# Tuning a minibinder against phage XkdN-like TAC

The target is the phage XkdN-like tail assembly chaperone protein (TAC), from bacteria.

Target sequence: MSKTEIIGQATPEQIQEWKGKNGGVIFKITVTDKEEKKHVCYLRKPRRKDISAASVAARVDQLKFNETLMRQCWLGGDPEIRTDDDLFLAASGQVADIVEVAEAELEKL

Starting binder: ESLLQRGLRRVVEVAREKDTAAEKREAMNAAAQEFVDEFEREGQDKAEIIFAARVSKLMAEILANN

This is the structural model for those sequences.
């Protein structure tokens, strides 16, 4: 196996299927582990219900906001990103960026 | 300075005043709750959502560095 192998990589056909079912836009999160291997997952755009669930979870603990969004919007990829503490913490920053993009798009109309 | 900017700065400030990851997490959660309440009081729903996502990221970064 080459060091360029990406764990959780979807096929182009799967990606097109997800895009077709989710309004043409999906998000890919890539994180690198301590052994320099890459792990990927794919999320659909958050809906109001997903954001609401994350906000409720955040009232208990702010760390749970991004965790809940990742779970709610999950299309596929390496499930270790949600279960391994180091992978999850690395992915959490990209989840925040996705939220900011989604909110900016909602303001357009 | 916006409420969002003040809230983010405050969360960082309270974390810096603590020594352990557990203390930082507790302080950040308490400060965040005060600002969430104020976002809701002022009807700033979008800013509240962005605030929650950014605090979650900051908390994850702090915990990863302990």
């Amino acid at each position: 196996m080459s060091k360029t192998e990406i764990i959780g990589q979807a096929t182009p056909e799967q990606i097109q299927e997800w895009k077709g079912k989710n309004g043409g836009v999906i998000f890919k999160i890539t994180v690198t582990d301590k052994e320099e291997k890459k792990h990927v997952c794919y999320l659909r755009k958050p809906r109001r219900k997903d954001i609401s669930a994350a906000s409720v979870a955040a009232r208990v603990d702010q760390l749970k906001f991004n965790e809940t969004l990742m779970r709610q919007c999950w299309l596929g990829g390496d499930p270790e990103i949600r279960t391994d503490d180091d992978l999850f913490l690395a992915a959490s920053g990209q989840v925040a960026d996705i939220v900011e993009v989604a909110e900016a798009e909602l303001e357009k109309l | 300075e916006s409420l969002l900017q003040r809230g983010l700065r405050r969360v960082v400030e309270v974390a810096r005043e603590k020594d352990t990851a557990a203390e930082k997490r507790e302080a950040m959660n308490a400060a965040a709750q005060e600002f969430v309440d104020e976002f809701e009081r002022e009807g700033q729903d979008k800013a509240e959502i962005i605030f929650a996502a950014r605090v979650s990221k900051l908390m994850a970064e702090i915990l990863a560095n302990n």

All structures and outcomes here are computed rather than measured, with each effect judged by comparing predicted interfaces.

## 1. I49M and I50T

Predicted binding verdict for I49M with I50T: worsened. Both isoleucines sit on binder helix 3 against target E103, and I49 also touches target I51. Methionine keeps I51 but trades E103 for target S52, while the smaller threonine finds no stable partner. Binder S56 also loses hydrogen bonds to the target backbone, suggesting that the helix sits less snugly. The starting design remains the incumbent, the best so far.

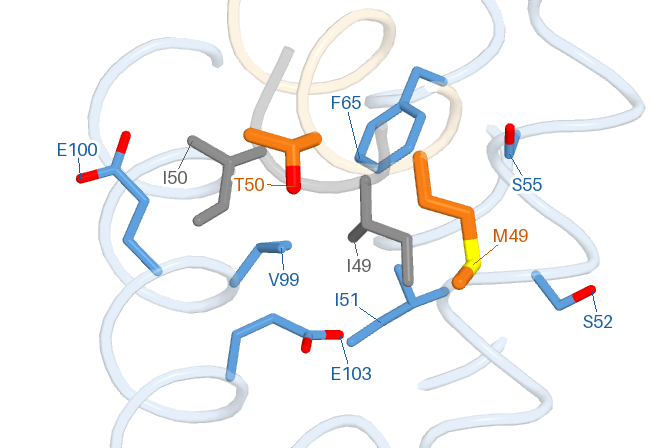
I49M and I50T near target I51, S52 and E103, with old side chains gray, new ones orange and target residues blue. Each close-up shows one of several predicted models, with close polar atoms joined by dashes; the description keeps to bonds found in a majority of the models.

## 2. I50Y and A52R

There is reason to expect that I50Y plus A52R makes binding stronger. Tyrosine keeps the contact with target E103 and adds E100. Binder A52 touches only target F65, whereas arginine also reaches A58 and hydrogen-bonds to Q62. That extra reach may outweigh the lost salt bridge between binder E40 and target R59, though neither substitution can be credited alone. Both carry forward.

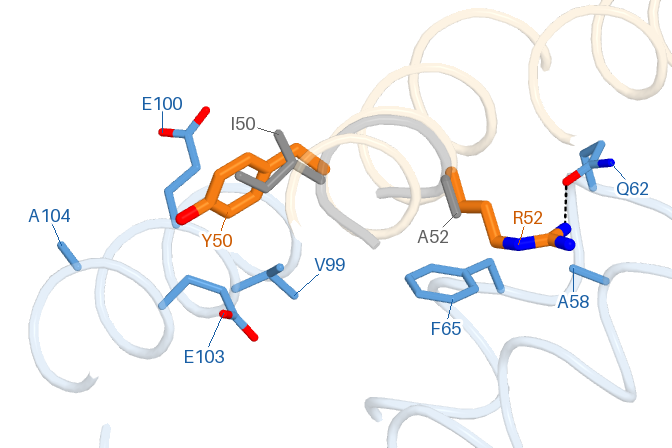
I50Y and A52R with target A58, Q62, F65, E100 and E103.

## 3. A32L and M59L

Against the incumbent, A32L with M59L is predicted to lose heavily on binding. Beforehand, A32 on binder helix 2 rests against target Q62, and M59 on helix 3 meets target Q62 and L63. The mutant cannot be placed reliably on the target, so crowding by the branched leucines is only a guess. Neither is kept.

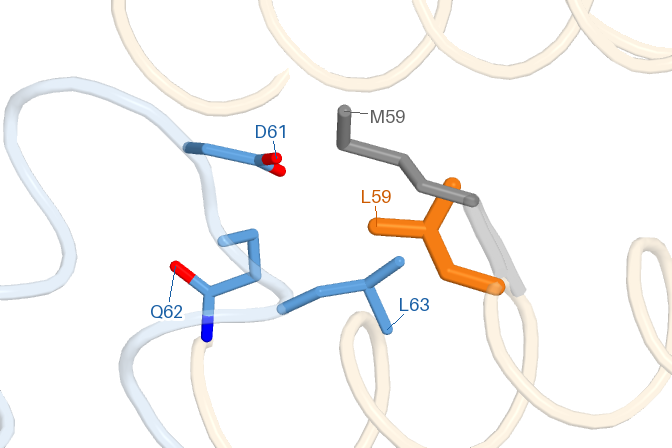
M59L beside target D61, Q62 and L63.

## 4. K57R and E61K

With K57R and E61K in place, the binder is predicted to hold the target more tightly. On helix 3, arginine extends the old lysine's contact with target G93 to S92. Binder E61 has no consistent partner, but K61 lies against target L89, presumably using its hydrocarbon stem. Binder K46 also picks up target E103. Either substitution could be responsible, and this mutant becomes the incumbent.

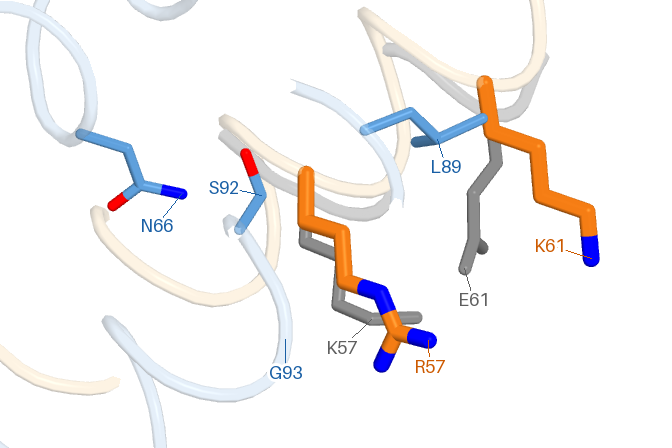
K57R and E61K near target L89, S92 and G93.

## 5. D45E, Y50I and R52K

For D45E, Y50I and R52K together, the computed verdict is improved binding. Binder D45 has no lasting contact, while glutamate, one carbon longer, forms a salt bridge with target R48. Restoring I50 gives up tyrosine's hydrogen bond to target E100 but keeps the packing there. K52 stays on target F65, exchanging A58 and Q62 for a hydrogen bond to S55.

Binder I49 and A53 also regain target E103 and V99, respectively, so helix 3 may be better seated. All three substitutions join the incumbent.

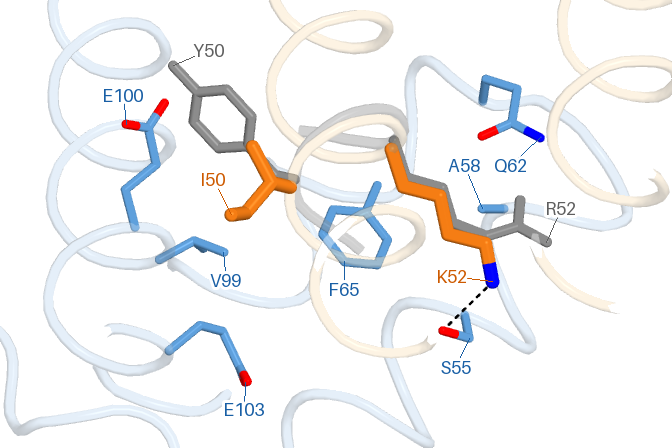
Y50I and R52K with target S55, F65 and E100.

## 6. A53E and R54H

Expect A53E with R54H to make binding much weaker. Binder A53 nestles among target F65, A96 and V99, a nonpolar patch that probably suits a charged group poorly. Glutamate loses A96 and the backbone hydrogen bond with target N66. Histidine gives up R54's salt bridge to target E100 and only grazes E103. Binder E45, I49 and I50 shed contacts too, and the incumbent stays.

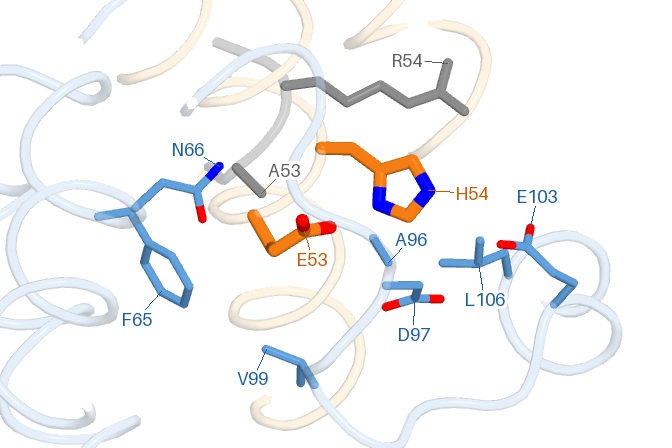
A53E and R54H near target F65, A96, V99 and E103.

## 7. A53Q and R54H

Compared with the incumbent, A53Q plus R54H falls far behind in predicted binding. Neutral glutamine loses target A96 and N66 just as glutamate does, which points to size as a possible problem. However, both mutants carry binder H54, which here hydrogen-bonds to target E100 in place of the salt bridge, so the blame cannot be divided. The pair is dropped.

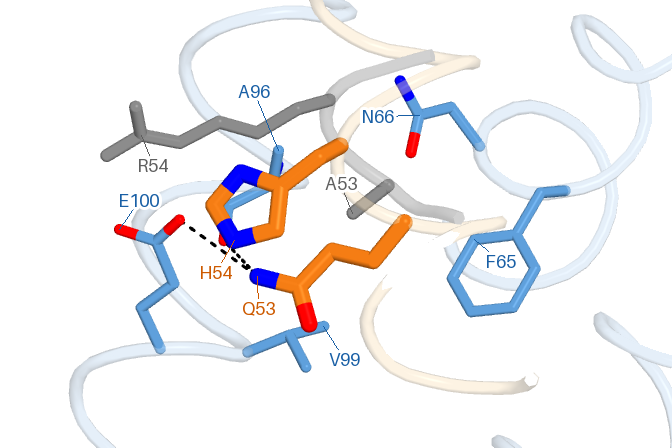
A53Q and R54H near target F65, V99 and E100.

## 8. K46E, K52Q and K61E

Once K46E, K52Q and K61E go in, the modelled binder holds on far more loosely. Binder K46 lies against target E103, and glutamate there brings negative charge close to both E103 and E107, making repulsion plausible. Q52 retains target S55 and F65, while position 61 loses only a faint touch on target L89. A salt bridge gained between binder D37 and target R59 does not rescue the mutant, which is discarded.

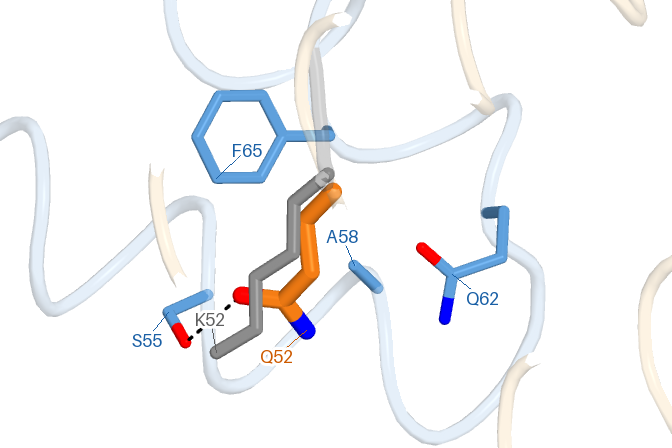
K52Q among target S55, A58, Q62 and F65.

## 9. N29V and K52L

Predicted verdict on N29V with K52L: binding is much worse. On binder helix 2, N29 hydrogen-bonds to target D61 and the backbone of Q62, but valine has no polar side-chain group and merely brushes them. L52 contacts target S55, Q62 and F65 without lysine's hydrogen bond to S55. The missing polar contacts probably matter more than a new bond from binder Q33 to target Q62. The incumbent holds.

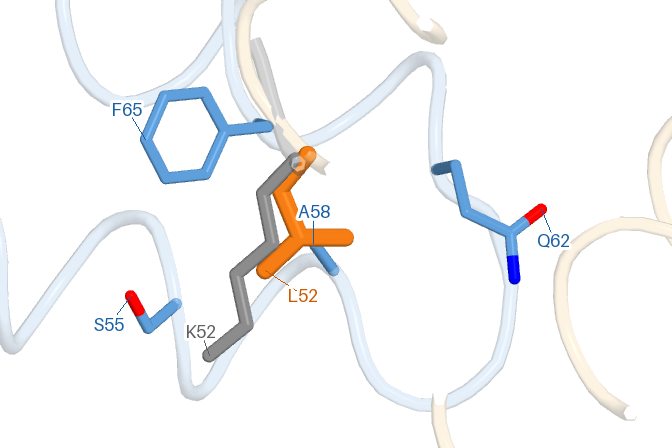
K52L beside target S55, Q62 and F65.

## 10. K46R and A53E

K46R combined with A53E can be expected to weaken binding sharply. Arginine loses the lysine's contact with target E103. Binder E53 again lets go of target A96 and N66, and now sits near the like charge of E100. Binder E45, I49 and I50 lose the same contacts as in mutants 6 and 7, this time with R54 intact, which strengthens the case for a small residue at 53. Neither substitution is retained.

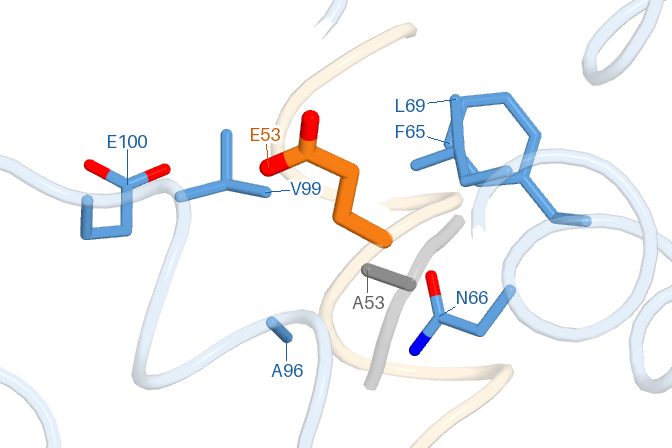
A53E with target F65, A96, V99 and E100.

## 11. R25K, N29R and R57K

Against the incumbent, R25K, N29R and R57K lose by a wide margin in computed binding. On binder helix 2, K25 preserves the salt bridge to target D61 but not arginine's packing on target L63. R29 keeps a backbone hydrogen bond with target Q62 while losing asparagine's bond to D61. Position 57 touches target G93 either way, so the contacts point tentatively to helix 2. Nothing carries forward.

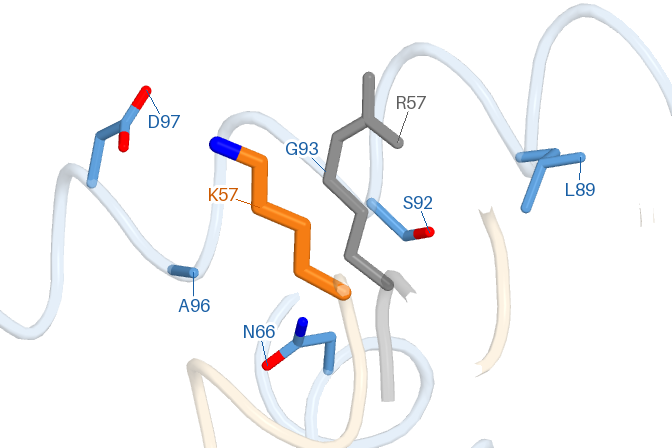
R57K near target S92, G93 and A96.

## 12. N29K, K52L and R57K

With N29K, K52L and R57K installed, the predicted grip is much looser. Binder K29 rests against target D61 without asparagine's hydrogen bond to it, and L52 keeps target F65 but loses S55. K57 touches both target S92 and G93, so it shows no obvious deficit. As in mutant 9, lost hydrogen bonds at 29 and 52 are a reasonable explanation. The incumbent is unchanged.

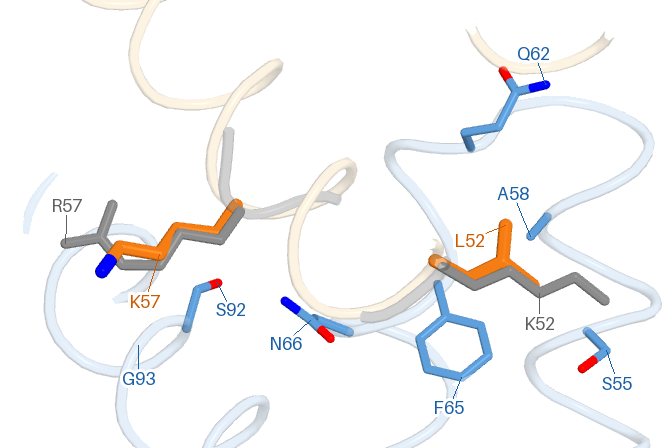
K52L and R57K with target S55, F65, S92 and G93.

## 13. A32L and K46R

The modelled verdict for A32L plus K46R is greatly worsened binding. Leucine still touches target Q62, and arginine keeps target E103 while adding a hydrogen bond to its backbone, so the local contacts do not explain the drop. Elsewhere, binder K52 loses target S55, and binder L63 loses target L63. A32L also appears in mutant 3, hinting that bulk there is costly. Both substitutions are set aside.

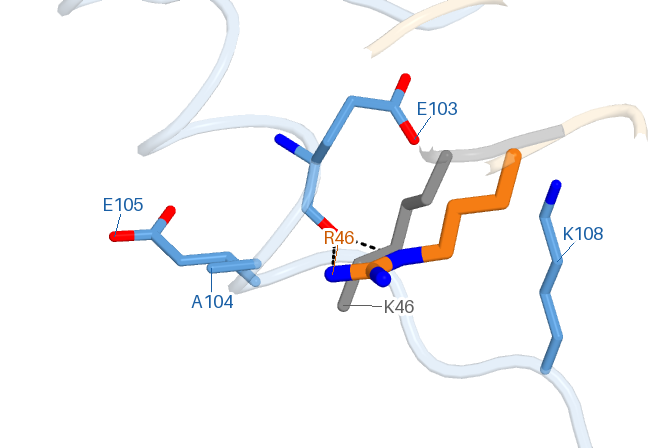
K46R beside target E103, A104 and E105.

## 14. V36L and S56M

There is reason to expect far weaker binding from V36L with S56M. V36 on binder helix 2 only skims target Q62, but S56 on helix 3 hydrogen-bonds to the backbone of target Q62, L63 and N66. Methionine removes the hydroxyl and needs more room, making it the likelier culprit. No trustworthy complex emerges to check that idea, and the incumbent stands.

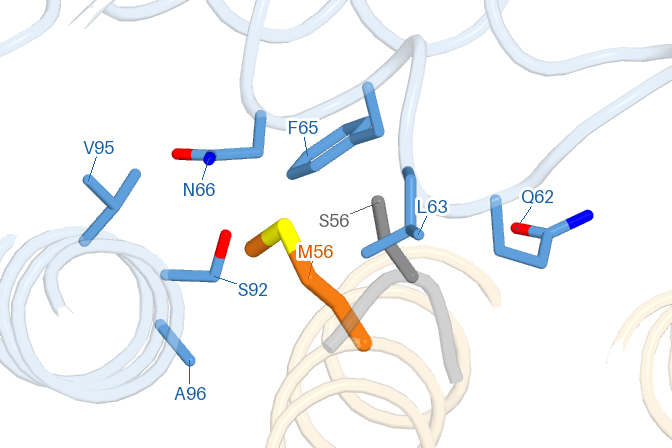
S56M near target Q62, L63 and N66.

## 15. I50R, K52Q and A53W

Set against the incumbent, I50R, K52Q and A53W are predicted to lose badly. Binder R50 exchanges packing on target E100 for a salt bridge to E103, and Q52 adds contacts around target S55 and A58. Yet W53 loses target A96 and N66, binder I49 leaves target I51 and E103, and binder E45 loses target R48. Tryptophan's bulk may displace that end of helix 3. The mutant is not kept.

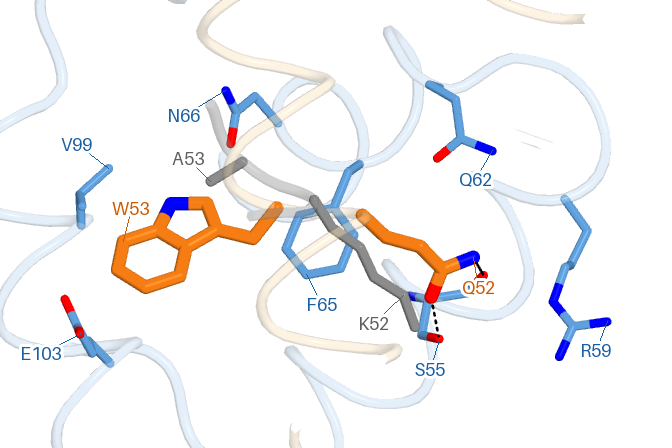
K52Q and A53W with target S55, F65 and V99.

## 16. K52I and R54H

Once K52I and R54H are introduced, the binder is expected to bind far more loosely. Isoleucine cannot reproduce K52's hydrogen bond to target S55, and the shorter, mostly neutral histidine is a poor replacement in R54's salt bridge to target E100. This is chemical inference, since the mutant's placement is too uncertain to read contacts from. The incumbent remains.

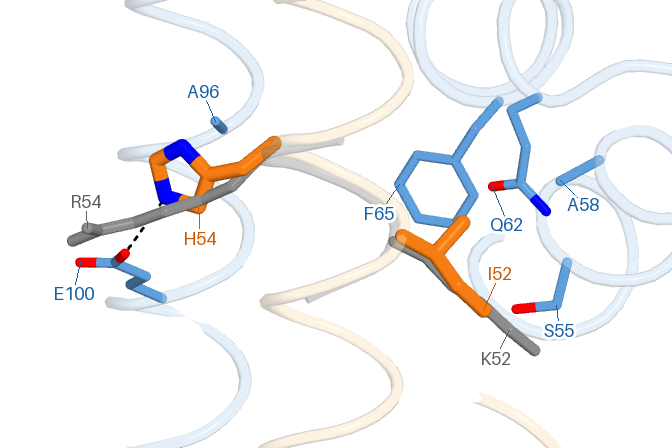
K52I and R54H near target S55, F65 and E100.

## What this target wants

The best design is mutant 5, which differs from the start by D45E, A52K, K57R and E61K. It has a confidently modelled interface and is predicted to bind far better than the starting binder.

Final binder: ESLLQRGLRRVVEVAREKDTAAEKREAMNAAAQEFVDEFEREGQEKAEIIFKARVSRLMAKILANN

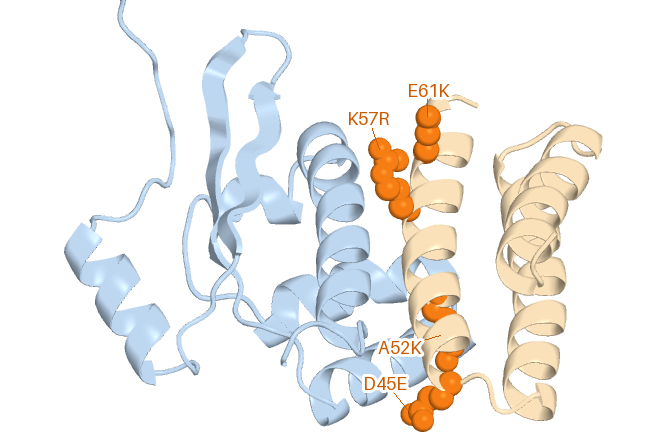
The final complex, with the target pale blue, the binder pale orange and side chains that differ from the start as orange spheres.

Because substitutions always come in groups here, individual preferences are inferences. The predictions favor small residues at the center of binder helix 3: A53 against target F65, A96 and V99, and S56 bonded to the target backbone. Nonpolar binder residues flank them, with I49 on target I51, and M59 and L63 on target L63.

Around that center, they favor matched polar partners: binder E45 with target R48, binder R54 with target E100, binder K46 beside target E103, and binder K52 spanning target S55 and F65. Binder R57 and K61 are favored as a pair, despite modest contacts. On helix 2, binder R25 and N29 hold target D61, with the small A32 against target Q62.

The predictions argue against bulk at binder positions 32, 53 and 56, negative charge at 46 or 53, histidine at 54, and giving up the hydrogen bonds at 29 and 52.